Researcher: The target is a glutaredoxin family protein from Flavobacteriales, or possibly one domain of it: MKPLIEKLLLEDATIHKVKYDKEWFYNLDDIAFYLKEDLSEVDFIHLPMLIFDEEEIVKCSTFEEIQRGRKEAK

The binder is a nanobody that starts as: EVQLVESGGGLVQPGGSLTLSCAASGSISSFLMMAWYRQAPGKKRELVAGILRNGMTSYMDSVKGRFTISRDNAKNSVYLQMNSLRAEDTAVYYCAAVTGGLRLKIYWGQGTLVTVSS

Computed backbone of the complex, before any changes:
């Protein structure tokens, strides 16, 4: 399992993210591409996110949920 | 741990209106988001509208301008006003409460059927 560091996700402009209620939510498709992993076991919610100046409703999750889902997939 | 009970579904003509209600057994102000989802026969359950704790709302494209989500924290209730209904709006509508923090979890209601038919 490739190590994942949240600070690096926050600094990577190719990973779309939004902060709601003091928590960061990451676009799961972007994270899957970054890790080159299948994240189908990661718990998610749907949130509006600005992607290329257009609002889209996308599957999002938190860093903790991403790490938990990655472990449970194995 | 929260119970959600939807009401207001029924049969309505195209162009008509319905108001869906969702009564929660506990405080809805503690959830990250309250939402309405729907599931038509043979389709996946999809988000229709959401209202975040801070009051921000979002809508799927096909319902923008026709549906309005609202909430009343004092009554622990969430509403979906549906106007200009069309046949494609026919579905079971589910109220959902989404937690944040340590675990993302969605609590679901039992669903209320909306049928739009001439």
């Amino acid at each position: 399992m490739k190590p994942l560091i949240e600070k690096l996700l926050l600094e990577d402009a190719t990973i779309h993210k939004v902060k709601y209620d003091k928590e960061w939510f990451y676009n799961l498709d972007d994270i899957a591409f970054y890790l080159k992993e299948d994240l189908s076991e990661v718990d998610f919610i749907h949130l509006p996110m600005l992607i290329f100046d257009e609002e889209e409703i996308v599957k999002c999750s938190t860093f903790e949920e991403i790490q938990r889902g990655r472990k449970e997939a194995k | 741990e929260v119970q959600l009970v939807e009401s207001g579904g029924g049969l309505v003509q195209p162009g008509g209106s319905l108001t869906l209600s969702c009564a929660a057994s506990g405080s809805i102000s503690s959830f990250l988001m309250m939402a309405w989802y729907r599931q038509a026969p043979g389709k996946k359950r999809e988000l229709v509208a959401g209202i975040l704790r801070n009051g921000m709302t979002s809508y799927m494209d096909s319902v923008k301008g026709r549906f309005t989500i609202s909430r009343d924290n004092a009554k622990n209730s969430v509403y979906l006003q549906m106007n200009s209904l069309r046949a494609e709006d026919t579905a079971v509508y589910y109220c959902a409460a989404v937690t944040g923090g340590l675990r993302l979890k969605i609590y679901w209601g039992q669903g209320t059927l909306v049928t739009v038919s001439s």

Where does it sit?

Modeller: Numbering sequentially along each chain, it covers target strand residues including Y20, E23, F25 and I45 through P48, loop residues D21, D43, F44 and T62, and helical E64, E65 and R68. The structures and effects on binding are computed predictions, presumably sensible guesses, and none is a measurement. Each mutant is compared with the template, the best design so far.

Researcher: What does M33Q do in the binder's CDR1?

Modeller: It is expected to enhance affinity, and becomes the template. Methionine only grazes target H46 and L47, whereas glutamine hydrogen bonds to the H46 backbone. The amide seems to give an underused position a polar partner.

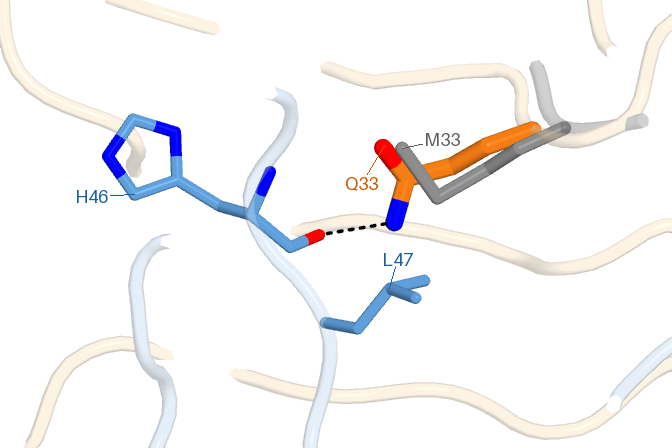
M33Q beside target H46 and L47, with the old side chain gray, the new one orange and target residues blue. Only one of the repeated predictions is pictured each time, with dashes for its possible hydrogen bonds; only those that persist from model to model count as bonds in the text.

Researcher: And L32G, next door?

Modeller: That is expected to reduce affinity sharply. Leucine rests against target Y20, D21 and F25, and with glycine no reliable binding arrangement emerges. Removing the side chain probably uncovers the aromatic rings and may also loosen CDR1.

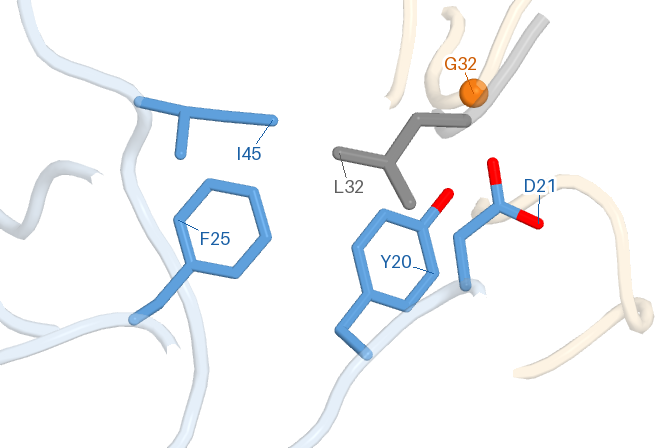
L32G with target Y20, D21, F25 and I45.

Researcher: What about Q33D?

Modeller: A large reduction in affinity is expected, so Q33 stays. Glutamine bonds to the backbone of target H46, while the aspartate mutant cannot be placed with confidence. Aspartate is shorter, charged and normally unable to donate a side-chain hydrogen bond, any of which could matter.

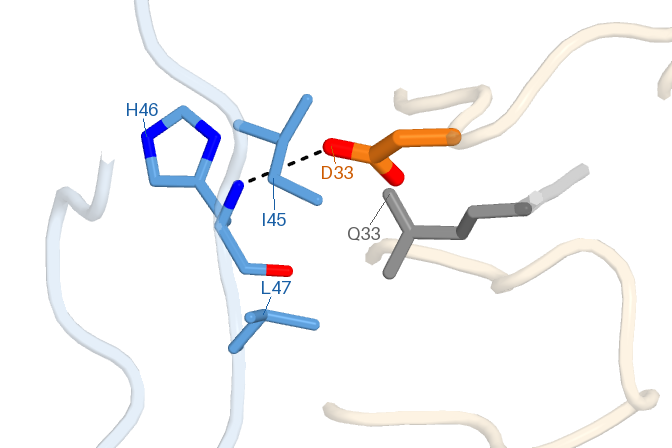
Q33D with target I45, H46 and L47.

Researcher: How does L32R fare?

Modeller: It is predicted to enhance affinity and joins Q33 in the template. Arginine keeps leucine's contact with target F25, and adds a salt bridge to E23 and a backbone hydrogen bond to Y20. A hydrocarbon stem with a positive tip plausibly suits this aromatic patch bordered by acids.

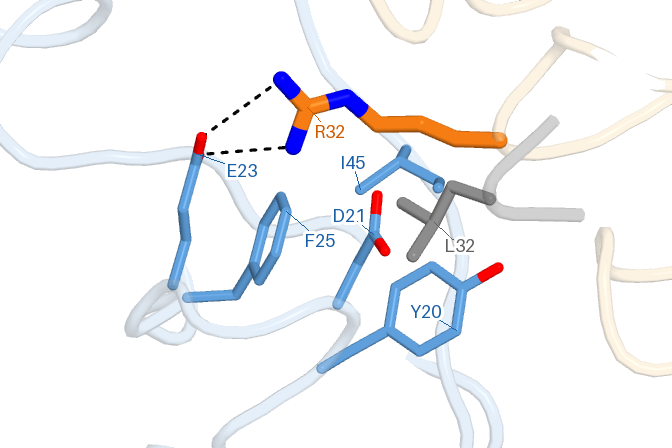
L32R with target Y20, D21, E23 and F25.

Researcher: In CDR3, what does R103L do?

Modeller: The mutation is expected to reduce affinity. Arginine forms salt bridges with target D43 and E65 and lies against R68 despite their like charges. Leucine only brushes E65 and R68, so in this template losing the bridges apparently outweighs any relief from repulsion.

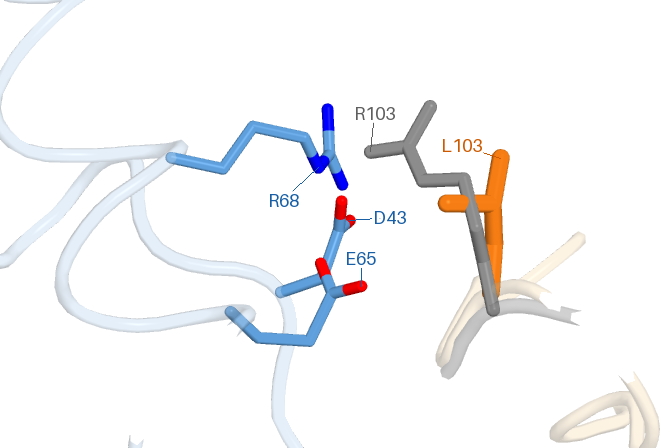
R103L with target D43, E65 and R68.

Researcher: And R103K?

Modeller: Lysine is also predicted to reduce affinity. It stays against the positive target R68 but makes neither of arginine's bridges to D43 and E65. Charge alone seems insufficient, perhaps because arginine's longer reach and broader tip are needed to meet those acids.

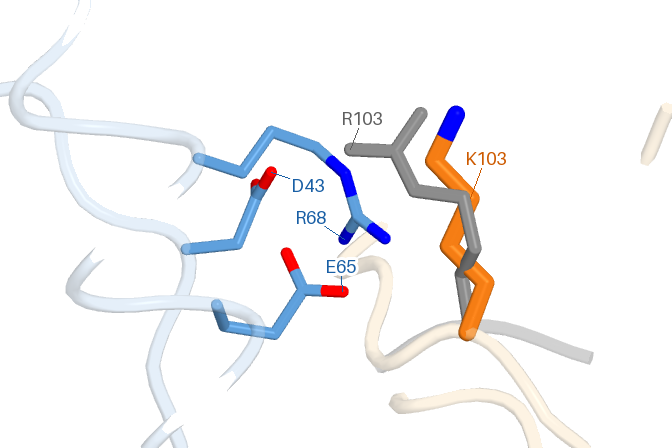
R103K with target D43, E65 and R68.

Researcher: What happens with R32S in CDR1?

Modeller: Expected affinity is greatly reduced. Serine retains the backbone hydrogen bond to target Y20 but loses the E23 salt bridge and F25 packing. Elsewhere, binder Y37 and W108 lose contact with target F44. The backbone bond apparently cannot make up for a short side chain.

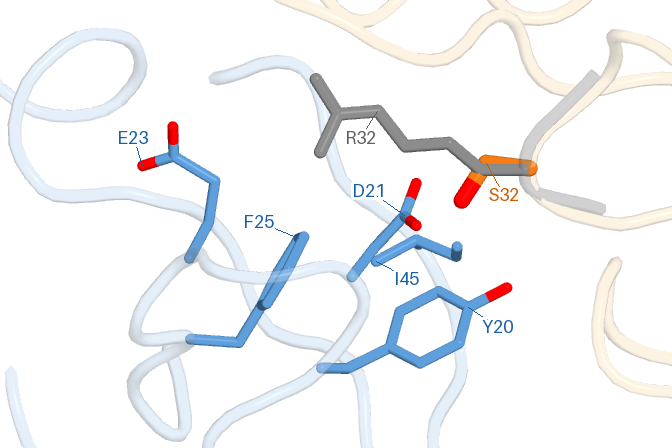
R32S with target Y20, E23 and F25.

Researcher: What about R103K+L104R in CDR3?

Modeller: The pair is expected to reduce affinity severely, and has no dependable predicted pose. In the template, R103 bridges to target acids while L104 nestles among target F25, D43, F44, I45 and E65. Burying a charge among the hydrophobic members could be costly. R103K is already unfavorable alone, so L104R probably adds to the damage, though its effect by itself is unknown.

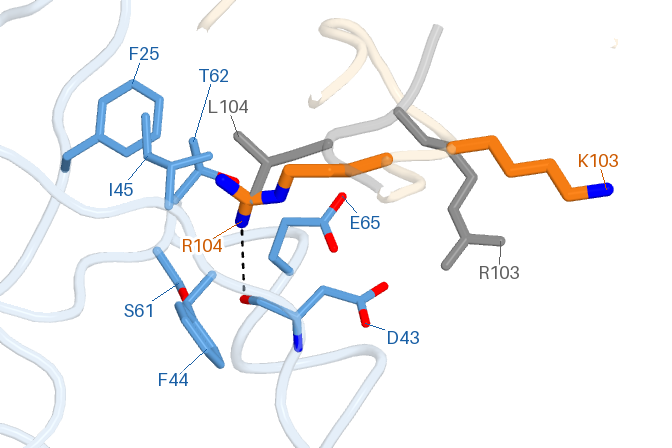
R103K+L104R with target F25, D43, F44, I45 and E65.

Researcher: And R103D?

Modeller: It is predicted to reduce affinity by a wide margin. The bridges to target D43 and E65 disappear, and aspartate hardly reaches E65 or R68. A negative charge near those acids may explain why it fares worse than leucine or lysine.

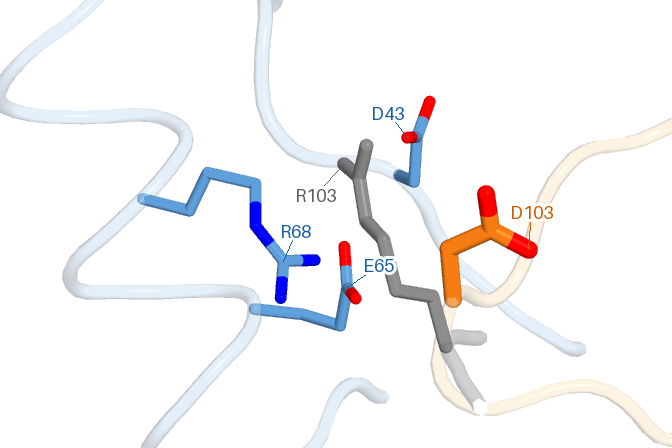
R103D with target D43, E65 and R68.

Researcher: In CDR2, how does L52K do?

Modeller: Reduced affinity is expected. Leucine touches both Y20 and L47 of the target, whereas lysine keeps only Y20. This nonpolar spot probably suits a branched hydrocarbon better than a charged tip.

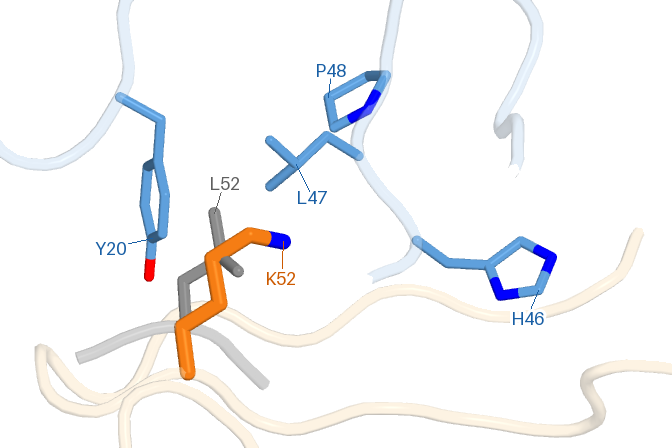
L52K with target Y20, H46, L47 and P48.

Researcher: And the opposite charge, L52E?

Modeller: That too is expected to reduce affinity, so L52 stays. Glutamate lies against target Y20 and gains a hydrogen bond to it, but also loses target L47. With both charges unfavorable, the hydrophobic contact looks more valuable than an added polar bond.

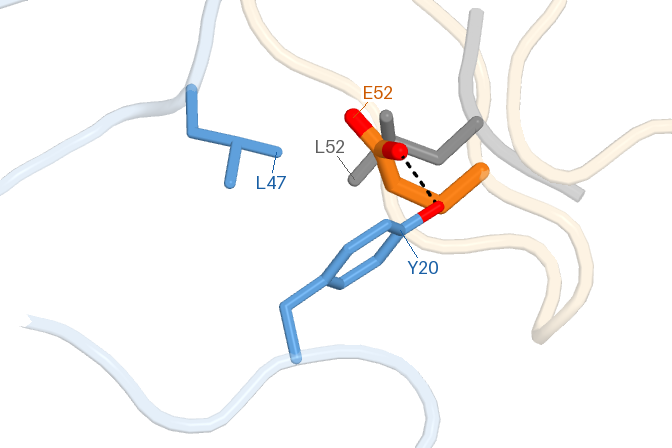
L52E with target Y20 and L47.

Researcher: What does R32K do in CDR1?

Modeller: It is expected to enhance affinity, and K32 enters the template. Lysine preserves arginine's contacts with target Y20, E23 and F25, while adding packing against Y20 and a salt bridge to D21. Its smaller tip may fit more easily between the acids.

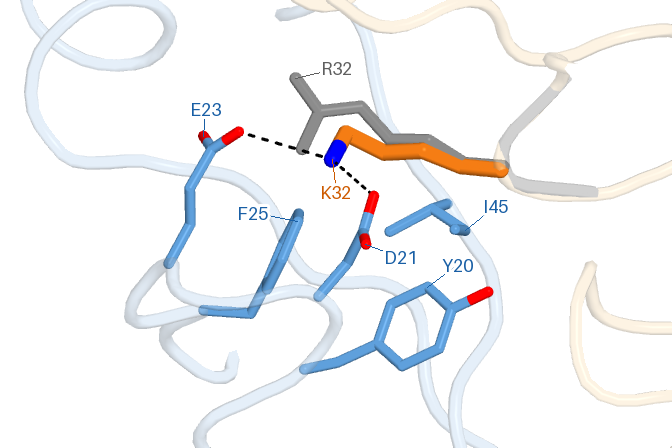
R32K with target Y20, D21, E23 and F25.

Researcher: What about F31I+R103L, across CDR1 and CDR3?

Modeller: Together they are predicted to enhance affinity, and both are carried forward. Binder position 31 has no persistent target contact before or after. At 103, leucine gives up the bridges to target D43 and E65 and settles against E64 and R68, without the like-charge pairing. Binder L102 gains a backbone hydrogen bond to target T62 and contact with E23, while binder K32 loses its E23 bridge.

R103L alone is unfavorable in the earlier template with R32, and F31I never appears alone, so neither mutation can take the credit. CDR3 may sit differently here, but the contacts do not explain the reversal.

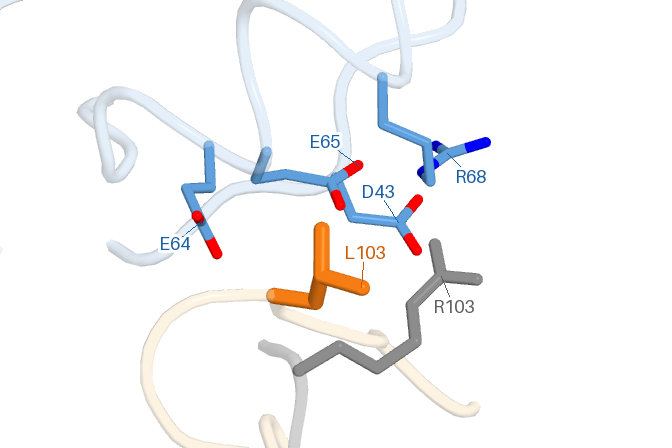
R103L with target D43, E64, E65 and R68.

Researcher: How does L102R fare in CDR3?

Modeller: Predicted affinity is essentially unchanged, and the template keeps L102. Arginine retains the backbone bond to target T62 and the packing against E64, adding an E64 salt bridge but dropping leucine's E23 contact. The gain and loss may cancel.

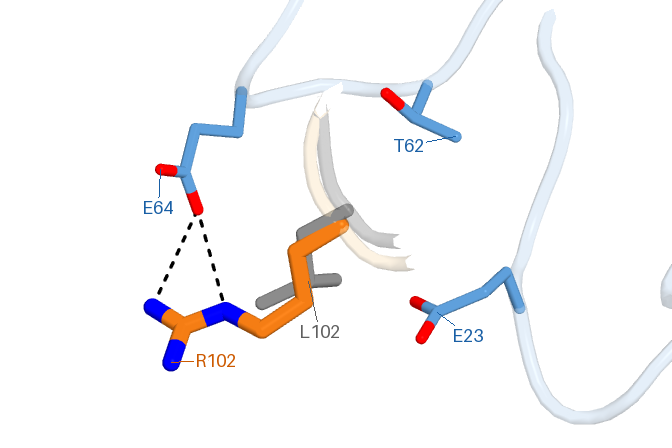
L102R with target E23, T62 and E64.

Researcher: And G101S+L104Y in the same loop?

Modeller: This mutant is expected to reduce affinity greatly, and its placement is uncertain. In the template, G101 only skims target E23 and T62, while L104 fits among target F25, F44, I45, S61, T62 and E65. Tyrosine may be too bulky there, or serine may restrict a bend that glycine allows. The two effects cannot be separated.

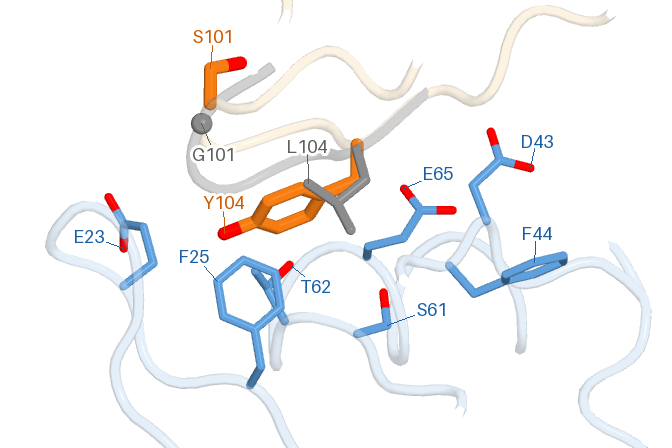
G101S+L104Y laid onto the template's pose, with target E23, F25, F44, S61, T62 and E65.

Researcher: What does K32M do in CDR1?

Modeller: It is expected to leave affinity about the same, so K32 remains. Methionine loses the salt bridge to target D21 but keeps the Y20 backbone bond and lies against Y20, D21, F25 and I45. Binder K105 also gains a bridge to target D43. Broader packing may help compensate for the missing charge.

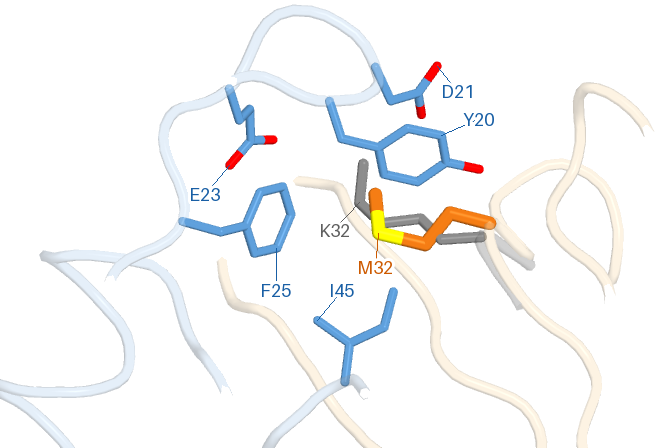
K32M with target Y20, D21, F25 and I45.

Researcher: Which design comes out best overall?

Modeller: The one carrying F31I+L32K+M33Q+R103L relative to the start. These mutations together are expected to enhance affinity greatly, and the interface is predicted with confidence. Its sequence is: EVQLVESGGGLVQPGGSLTLSCAASGSISSIKQMAWYRQAPGKKRELVAGILRNGMTSYMDSVKGRFTISRDNAKNSVYLQMNSLRAEDTAVYYCAAVTGGLLLKIYWGQGTLVTVSS

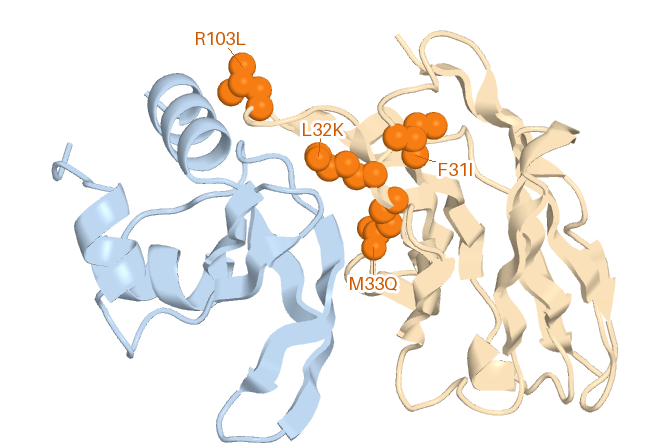
The whole final complex, with the target pale blue, the binder pale orange and side chains that differ from the start as orange spheres.

Researcher: So what does this target want from a binder?

Modeller: In CDR1, the predictions favor a side chain at 32 long enough to reach target F25, with lysine and methionine doing about equally well. They favor glutamine at 33, bonding to the backbone of target H46. In CDR2, leucine at 52 suits target Y20 and L47. Binder R53 pairs with target D21, and framework Y37 bonds to target H46, though no mutant probes either.

In CDR3, the favored design has leucine at 104 against target F25, F44 and I45, although the alternatives appear only in double mutants. Position 102 accepts leucine or arginine. Position 103 depends on context: arginine beats each single replacement, yet leucine is favored alongside I31 and K32.

The predictions argue against glycine or serine at binder position 32, aspartate at 33 or 103, lysine at 103, either charge at 52, and the paired mutations that put arginine or tyrosine at 104.